# Designing a minibinder against Vibrio ABC-three component system middle component 6

The target was middle component 6 of an ABC-three component system from Vibrio, possibly a single domain of that protein. The binder was a helical miniprotein of 85 residues.

Target sequence: MIINNVQSPTLSLYYIGANIISLIKGHQFNSICPTLLFHEYCKKFNIISYSYFVNGLDWLYITQTIDINDHGDLLLCNL

Starting binder: PDEEEIKKKLKKFYKFMGRLSGTSDEEVDKELDETLKRLKEEAAGIKAVKKEHPEAVEIFKEYLKISPDDAIDPVEAFKKFRKKL

The site was mostly helical. On one side, the target's Leu57, Tyr61 and Ile68 formed a hydrophobic patch next to the acidic Asp58, facing binder helix 1. Binder helix 2 ran past the target's Trp59 and the stretch from Pro9 to Tyr15, while helix 3 and the following loop covered target Ala18, Ile21 and Lys25.

All structures and effects on binding described here were computed, and none was measured. Each mutant was made from the best design so far, called the template, and compared with it. Mutations were always in the binder.

## Helix 2 and the target's amino-terminal stretch

Combining Glu42 to Asp, Leu64 to Asp and Arg82 to Glu was predicted to reduce affinity. The mutant could not be placed reliably on the target. In the template, Glu42 hydrogen-bonded to target Ser12 and the backbone of Leu13 and Tyr14, Leu64 lay against target Thr63 and Thr65, and Arg82 was peripheral. Shorter reach at 42 or a charge at 64 may have been responsible.

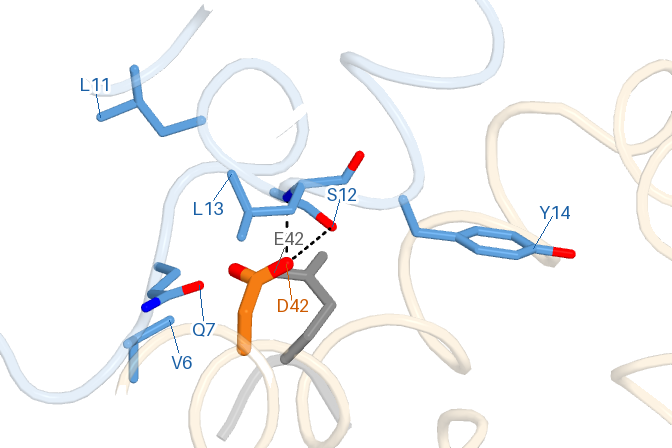
Glu42 to Asp near target Ser12, Leu13 and Tyr14, with the old side chain gray, the new one orange and target residues blue. In every panel, a dashed line is a polar contact in that particular model; the text counts only contacts that most of the models share.

With Arg19 to His, Glu42 to Ile and Gly45 to Phe, computed affinity declined sharply. Again no dependable pose emerged. Histidine was a poor candidate to maintain Arg19's salt bridge to target Asp58, isoleucine had no side-chain hydrogen bonds to offer, and phenylalanine added bulk where glycine had skimmed target Ser12.

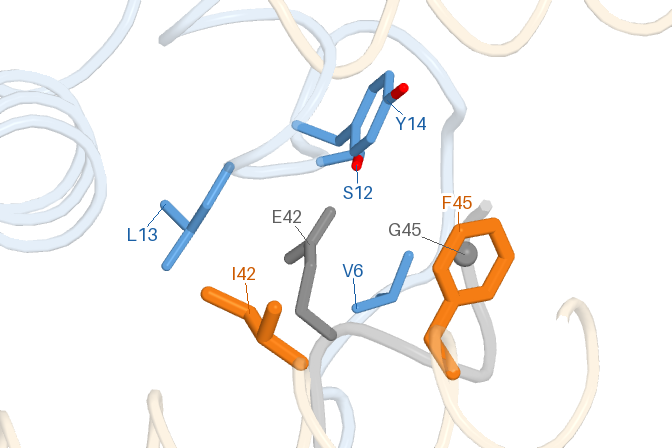
Glu42 to Ile and Gly45 to Phe, laid onto the earlier pose, near target Ser12, Leu13 and Tyr14.

## Around the target's Asp58

Modelling Lys9 to His, Thr35 to Lys and Ile59 to Leu suggested poorer binding. Lys35 gained a salt bridge to target Asp58 and a hydrogen bond to Asn55, but the binder's Arg19 lost its own bridge, so one charge pair merely replaced another. His9 gave up target Ile62 and Leu59 gave up target Ile21, thinning the hydrophobic contact.

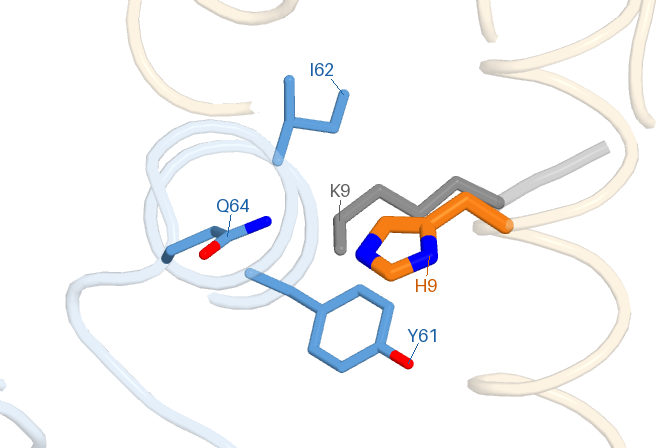
Lys9 to His beside target Tyr61, Ile62 and Gln64.

The mutant carrying Ile6 to Asp, Arg19 to Gln, Val49 to Ile and Phe81 to Glu was expected to bind much worse. Its placement was too uncertain to interpret. The mutations put acids where hydrophobic side chains had met target Ile62 and Leu79, removed Arg19's charge, and enlarged the residue facing target Pro9, Tyr14 and Tyr15.

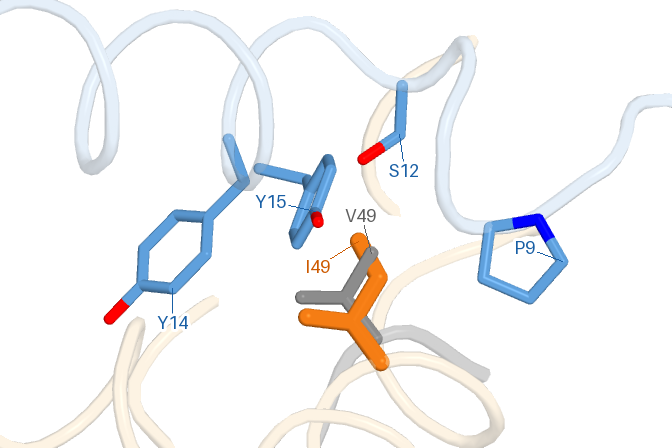
Val49 to Ile among target Pro9, Tyr14 and Tyr15.

Together, Tyr14 to Lys, Glu41 to Gly, Ile46 to Asn and Ile72 to Pro were predicted to preserve affinity. Lys14 formed a salt bridge with target Asp58, which the tyrosine had only grazed, but the binder's Lys9 lost target Tyr61 and Ile62. Asn46 still met target Tyr14, and positions 41 and 72 contributed little. The starting design remained the template.

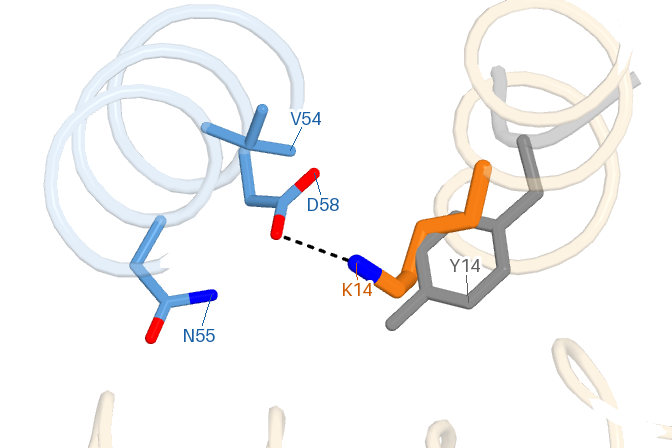
Tyr14 to Lys near target Val54, Asn55 and Asp58.

## The surface around target Leu13, Tyr14 and Ala18

For Lys50 to Met, Phe60 to Met and Phe81 to Ile, computed affinity improved, and this mutant became the template. The contacts did not readily explain the gain. Met60 kept target Tyr14, Gly17, Ala18 and Trp59 but lost Ile21 and Leu60, while Met50 made no stable contact. Ile81 let go of target Leu79, which the binder's Lys65 picked up.

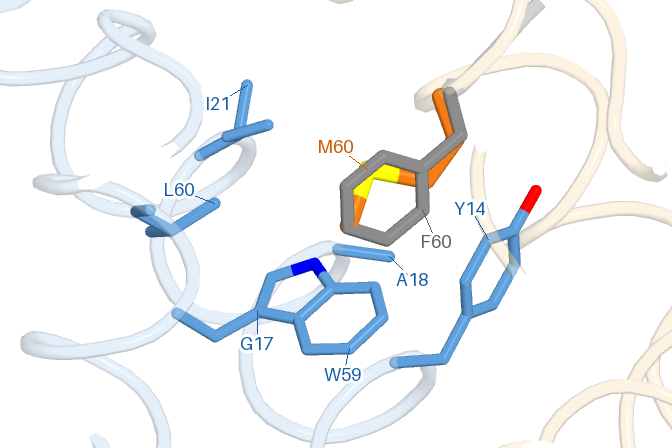
Phe60 to Met among target Tyr14, Gly17, Ala18, Ile21 and Trp59.

Modelling Gly45 to Leu with Ile46 to Asn pointed to weaker binding. Leu45 reached target Gln7, but the binder's Glu42 lost target Ser12 and its Arg38 lost a hydrogen bond to target Asn55. Asn46 still touched target Tyr14 and had already appeared in a neutral mutant, so crowding by the leucine seemed the likelier cause.

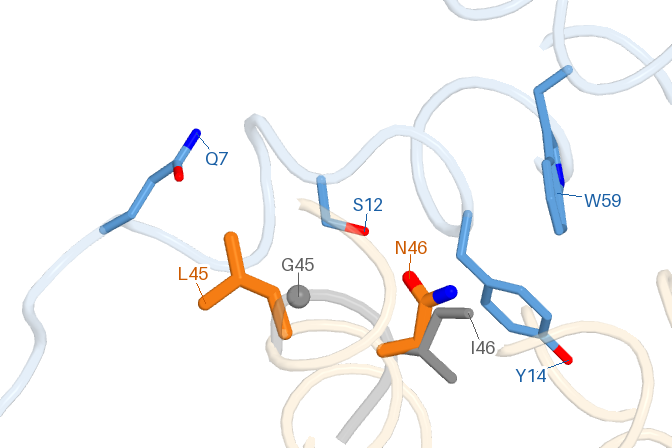
Ile46 to Asn and Gly45 to Leu near target Gln7, Ser12 and Tyr14.

The mutant with Phe16 to Lys, Glu42 to Asn, Ile46 to Asn and Ala56 to Leu was expected to bind better, and it became the template. Lys16 kept contact with target Ile68 and added a salt bridge to Asp70. Asn46 took over Glu42's hydrogen bonds to the backbone of target Leu13 and Tyr14. Asn42 bonded to target Asn55 and, backbone to backbone, to Leu13. Leu56 rested on target Tyr15 and Ala18, which alanine had scarcely reached. At target Asp58, the binder's Tyr14 gained a hydrogen bond as Arg19's bridge lapsed. The amides plausibly suited the exposed polar groups, although no mutation was isolated.

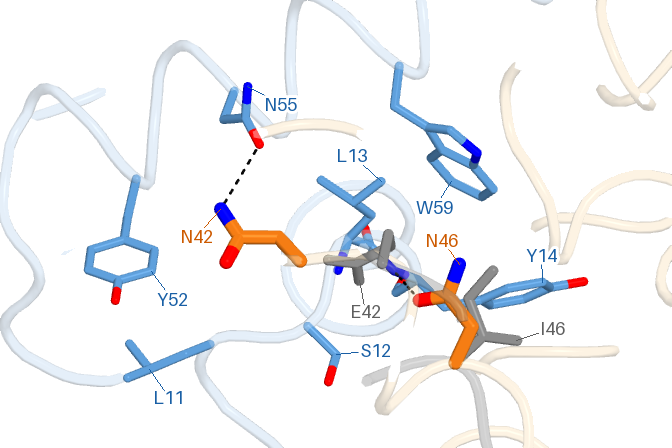
Glu42 to Asn and Ile46 to Asn near target Leu13, Tyr14, Tyr52 and Asn55, with the old binder laid onto the new pose.

## The patches around target Tyr61 and Trp59

Lys9 to Phe, Phe13 to Val, Asn46 to Gln and Phe78 to Met were together predicted to reduce affinity greatly. Phe13 had spanned target Leu57, Tyr61, Ile68 and Leu74, whereas valine reached only Tyr61. Gln46, longer than asparagine, lost the backbone hydrogen bonds. Phe9 and Met78 kept their predecessors' partners, making positions 13 and 46 the stronger suspects.

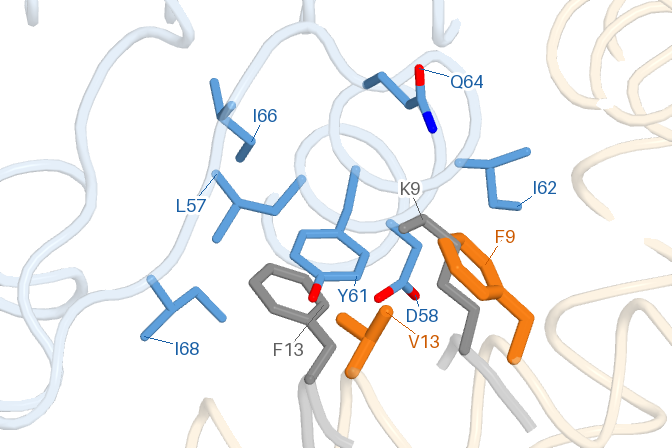
Phe13 to Val and Lys9 to Phe near target Leu57, Tyr61, Ile62 and Ile68.

With Leu39 to Phe and Tyr63 to Ala, computed affinity declined. Phe39 retained target Leu13, Asp58 and Trp59 but lost Asn55, and the binder's Tyr14 left Asp58. Ala63 kept target Ile21 but fell short of Lys25 and Leu76. Its new backbone hydrogen bond to target Asn78 apparently did not compensate.

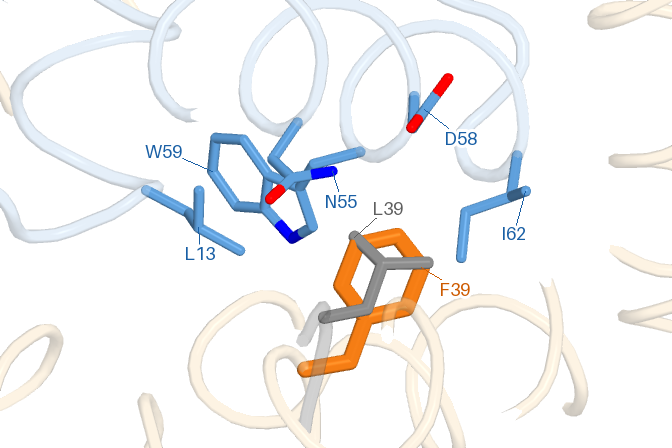
Leu39 to Phe among target Leu13, Asn55, Asp58 and Trp59.

Modelling Phe13 to Trp, Lys16 to Ala, Leu39 to Thr and Met50 to Phe suggested much poorer binding. Trp13 gained target Ile66 and a hydrogen bond to Asp58 but lost Leu74, and the binder's Tyr14 and Met17 lost contacts nearby, perhaps displaced by the larger ring. Ala16 forfeited the bridge to target Asp70. Thr39 hydrogen-bonded to target Asn55 but left Asp58, while Phe50 still met target Tyr14.

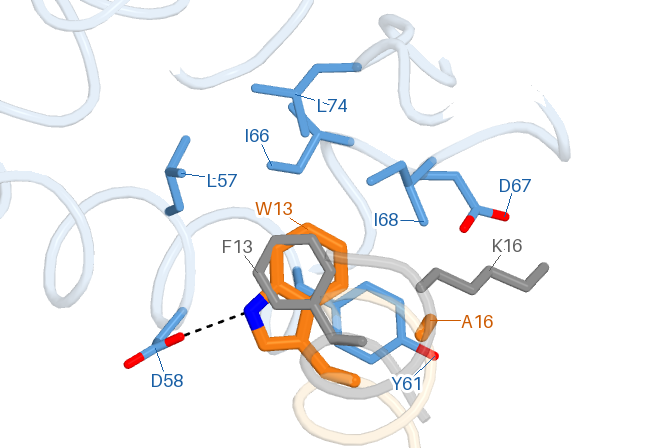
Phe13 to Trp and Lys16 to Ala near target Leu57, Asp58, Tyr61, Ile68 and Leu74.

## The rim of the site

The Ile59 to Met and Phe78 to Asn mutant was expected to bind about as well as the template, which was retained. Met59 shifted from target Ile21 to Ala18, and the binder's Met60 took up Ile21. Asn78 lost the phenylalanine's contact with target Ile62, suggesting that this contact was dispensable here.

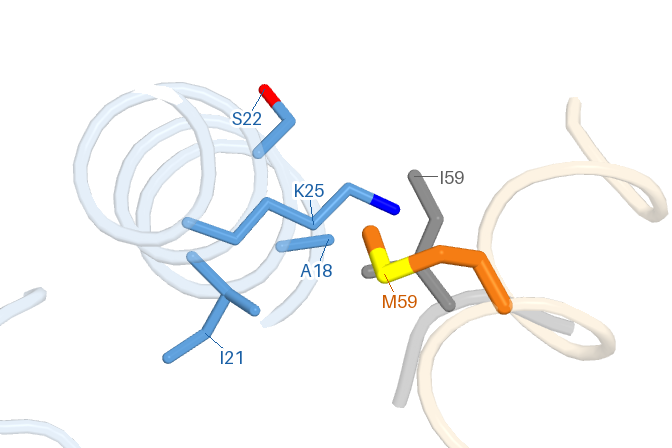
Ile59 to Met near target Ala18, Ile21 and Ser22.

Met50 to Arg with Glu52 to Lys was predicted to lower affinity. The local contacts explained little, since Arg50 still met target Tyr14 and Lys52 lost only a glancing contact with target Pro9. Elsewhere, the binder's Lys16 lost its bridge to target Asp70 and His53 left target Tyr15, possibly reflecting a shifted pose.

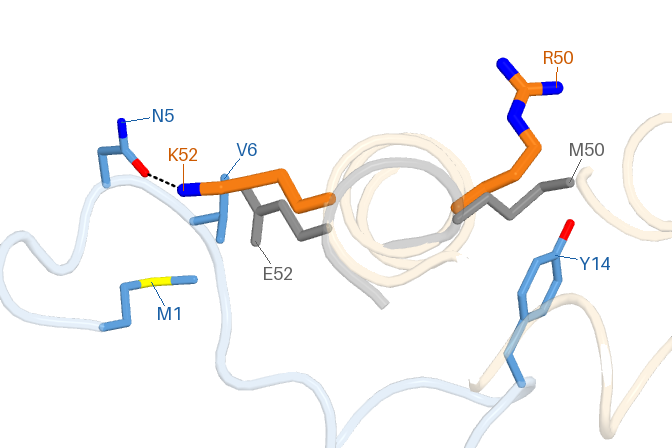
Glu52 to Lys and Met50 to Arg near target Asn5, Val6 and Tyr14, with the old binder laid onto the new pose.

## The centre of the site

For Phe13 to Met, Asn42 to Asp and Glu52 to Lys, computed affinity fell. Met13 covered much of the phenylalanine's patch but missed target Leu74. Asp42 bonded to the backbone of target Leu13 while losing Tyr52 and Asn55, and the binder's Asn46 lost its own bond to Leu13, as though the two competed. Lys52 remained marginal.

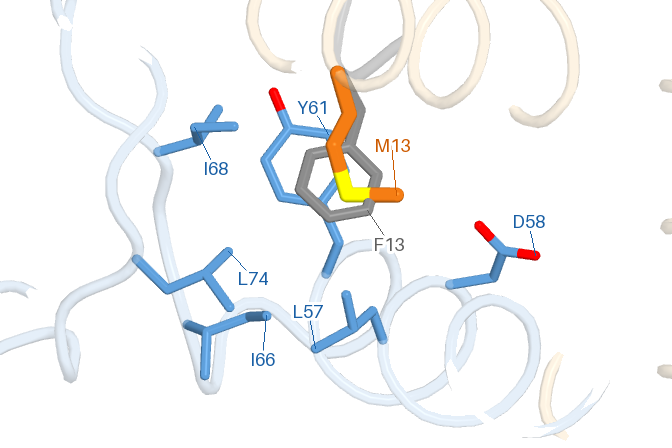
Phe13 to Met among target Leu57, Tyr61, Ile68 and Leu74.

Modelling Leu39 to Asn and Gly45 to Tyr indicated weaker binding. Of the leucine's target partners, Leu13, Asn55, Asp58 and Trp59, the polar Asn39 kept only Leu13. Tyr45 hydrogen-bonded to the backbone of target Gln7, but the binder's Asn42 lost its backbone bond to Leu13. As with Leu45, reaching Gln7 coincided with disruption at position 42.

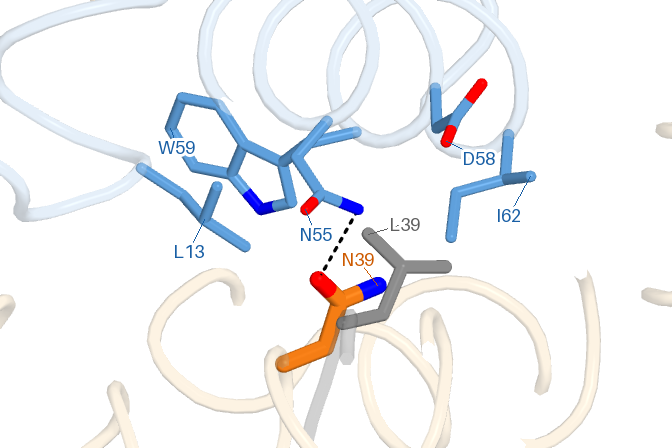
Leu39 to Asn among target Leu13, Asn55, Asp58 and Trp59.

The mutant with Leu39 to Lys, Asn42 to Ile and Glu52 to Phe was expected to bind worse. Neither Lys39 nor Phe52 settled against the target, and Ile42 touched target Leu13 without any of the asparagine's hydrogen bonds. Helix 2 thus lost both hydrophobic and polar contact.

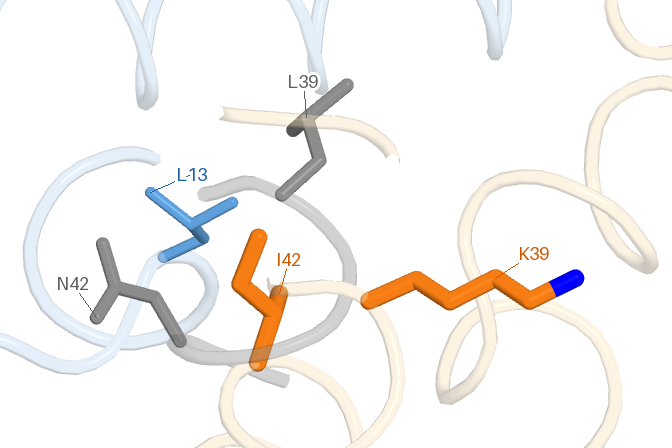
Leu39 to Lys and Asn42 to Ile near target Leu13, with the old binder laid onto the new pose.

## The flanking helices and loops

Lys12 to Tyr with Ile81 to Asn was predicted to enhance affinity, and this mutant became the template. Tyr12 only brushed target Tyr61 and Ile68, and Asn81 kept target Thr63 but lost Gln64, so direct contacts hardly explained the result. The benefit may have been indirect, as the binder's Met17 regained target Leu57 and Arg19 recovered its bridge to Asp58.

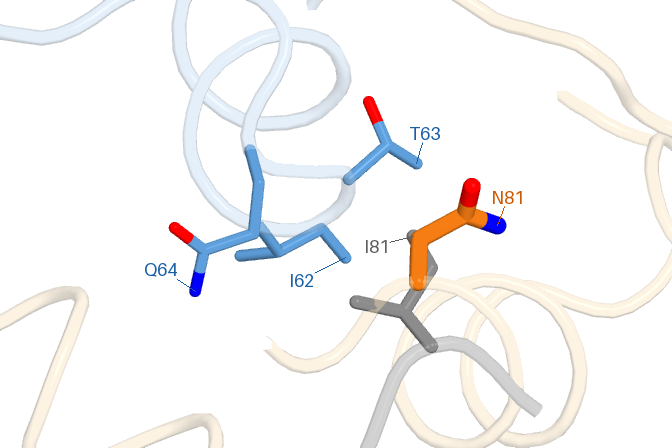
Ile81 to Asn beside target Ile62, Thr63 and Gln64.

With Phe13 to Leu and Tyr63 to Asn, computed affinity dropped steeply. Leu13 held target Tyr61 and Ile68 but lost Leu57 and Leu74. Asn63 kept target Ile21 but lost Lys25, Leu76 and Asn78. Shrinking both aromatic side chains probably left both patches poorly covered.

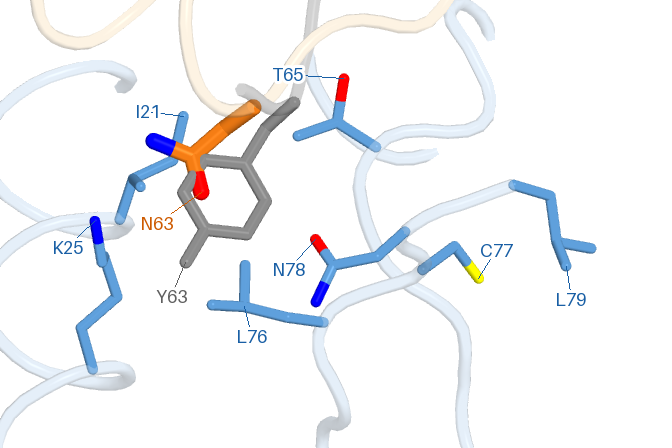
Tyr63 to Asn near target Ile21, Lys25, Leu76 and Asn78.

Modelling Tyr14 to Phe, Met60 to Leu, Glu62 to Asp and Pro74 to Met suggested far poorer binding. Without the hydroxyl, Phe14 could not hydrogen-bond to target Asp58. Leu60 traded target Ile21 for Trp59, Asp62 lost a backbone bond to target Leu79, and the binder's Phe13 slipped off target Leu74. New contacts, including Met74 against target Thr63, apparently did not offset these losses.

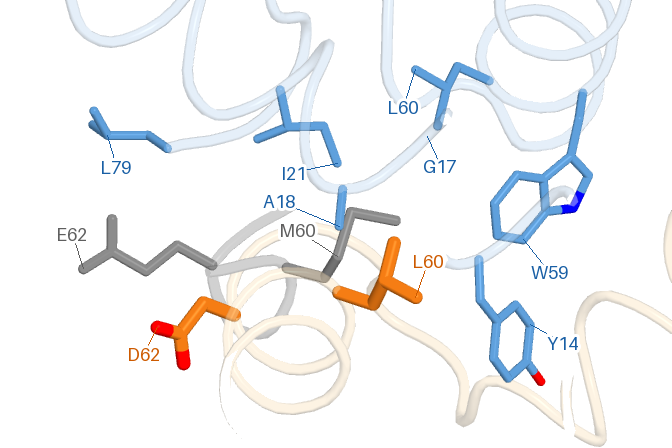
Met60 to Leu and Glu62 to Asp near target Tyr14, Ala18, Ile21, Trp59 and Leu79.

## What the target wants from a binder

The best design was the mutant that introduced Tyr12 and Asn81, and it inherited Lys16, Asn42, Asn46, Met50, Leu56 and Met60. It had a confidently modelled interface and was predicted to bind far better than the starting design.

Final binder: PDEEEIKKKLKYFYKKMGRLSGTSDEEVDKELDETLKRLKENAAGNKAVMKEHPELVEIMKEYLKISPDDAIDPVEAFKKNRKKL

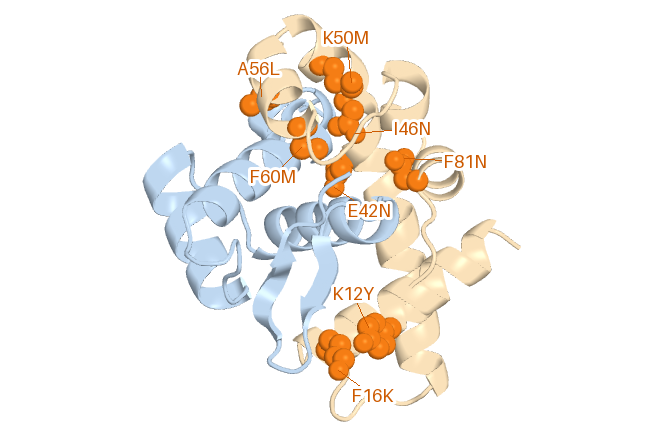
The final complex, with the target pale blue, the binder pale orange and side chains that differ from the start shown as orange spheres.

Because mutations always came in groups, each preference was an inference. For hydrophobic contact, the predictions favored the binder's Phe13 across target Leu57, Tyr61, Ile68 and Leu74, its Leu39 against target Trp59, and its Tyr63 over target Ile21, Lys25 and Leu76. Every mutant that altered one of these fared worse, whether the replacement was larger, smaller or more polar. Leu56 and Met60 supplied aliphatic cover around target Tyr14 and Ala18.

For polar contact, the predictions favored short, neutral amides at binder positions 42 and 46, facing target Asn55 and the backbone of Leu13 and Tyr14. They also favored Lys16 near target Asp70, and Tyr14 and Arg19 as partners for target Asp58. Binder positions 59 and 78 tolerated some change, and position 81 needed no aromatic ring.

The predictions argued against bulk at binder position 45, aspartate or isoleucine at 42, and lysine or phenylalanine at 52, although the contacts did not explain that last pattern. New salt bridges and hydrogen bonds did not by themselves improve predicted binding, and often came with losses elsewhere on the interface.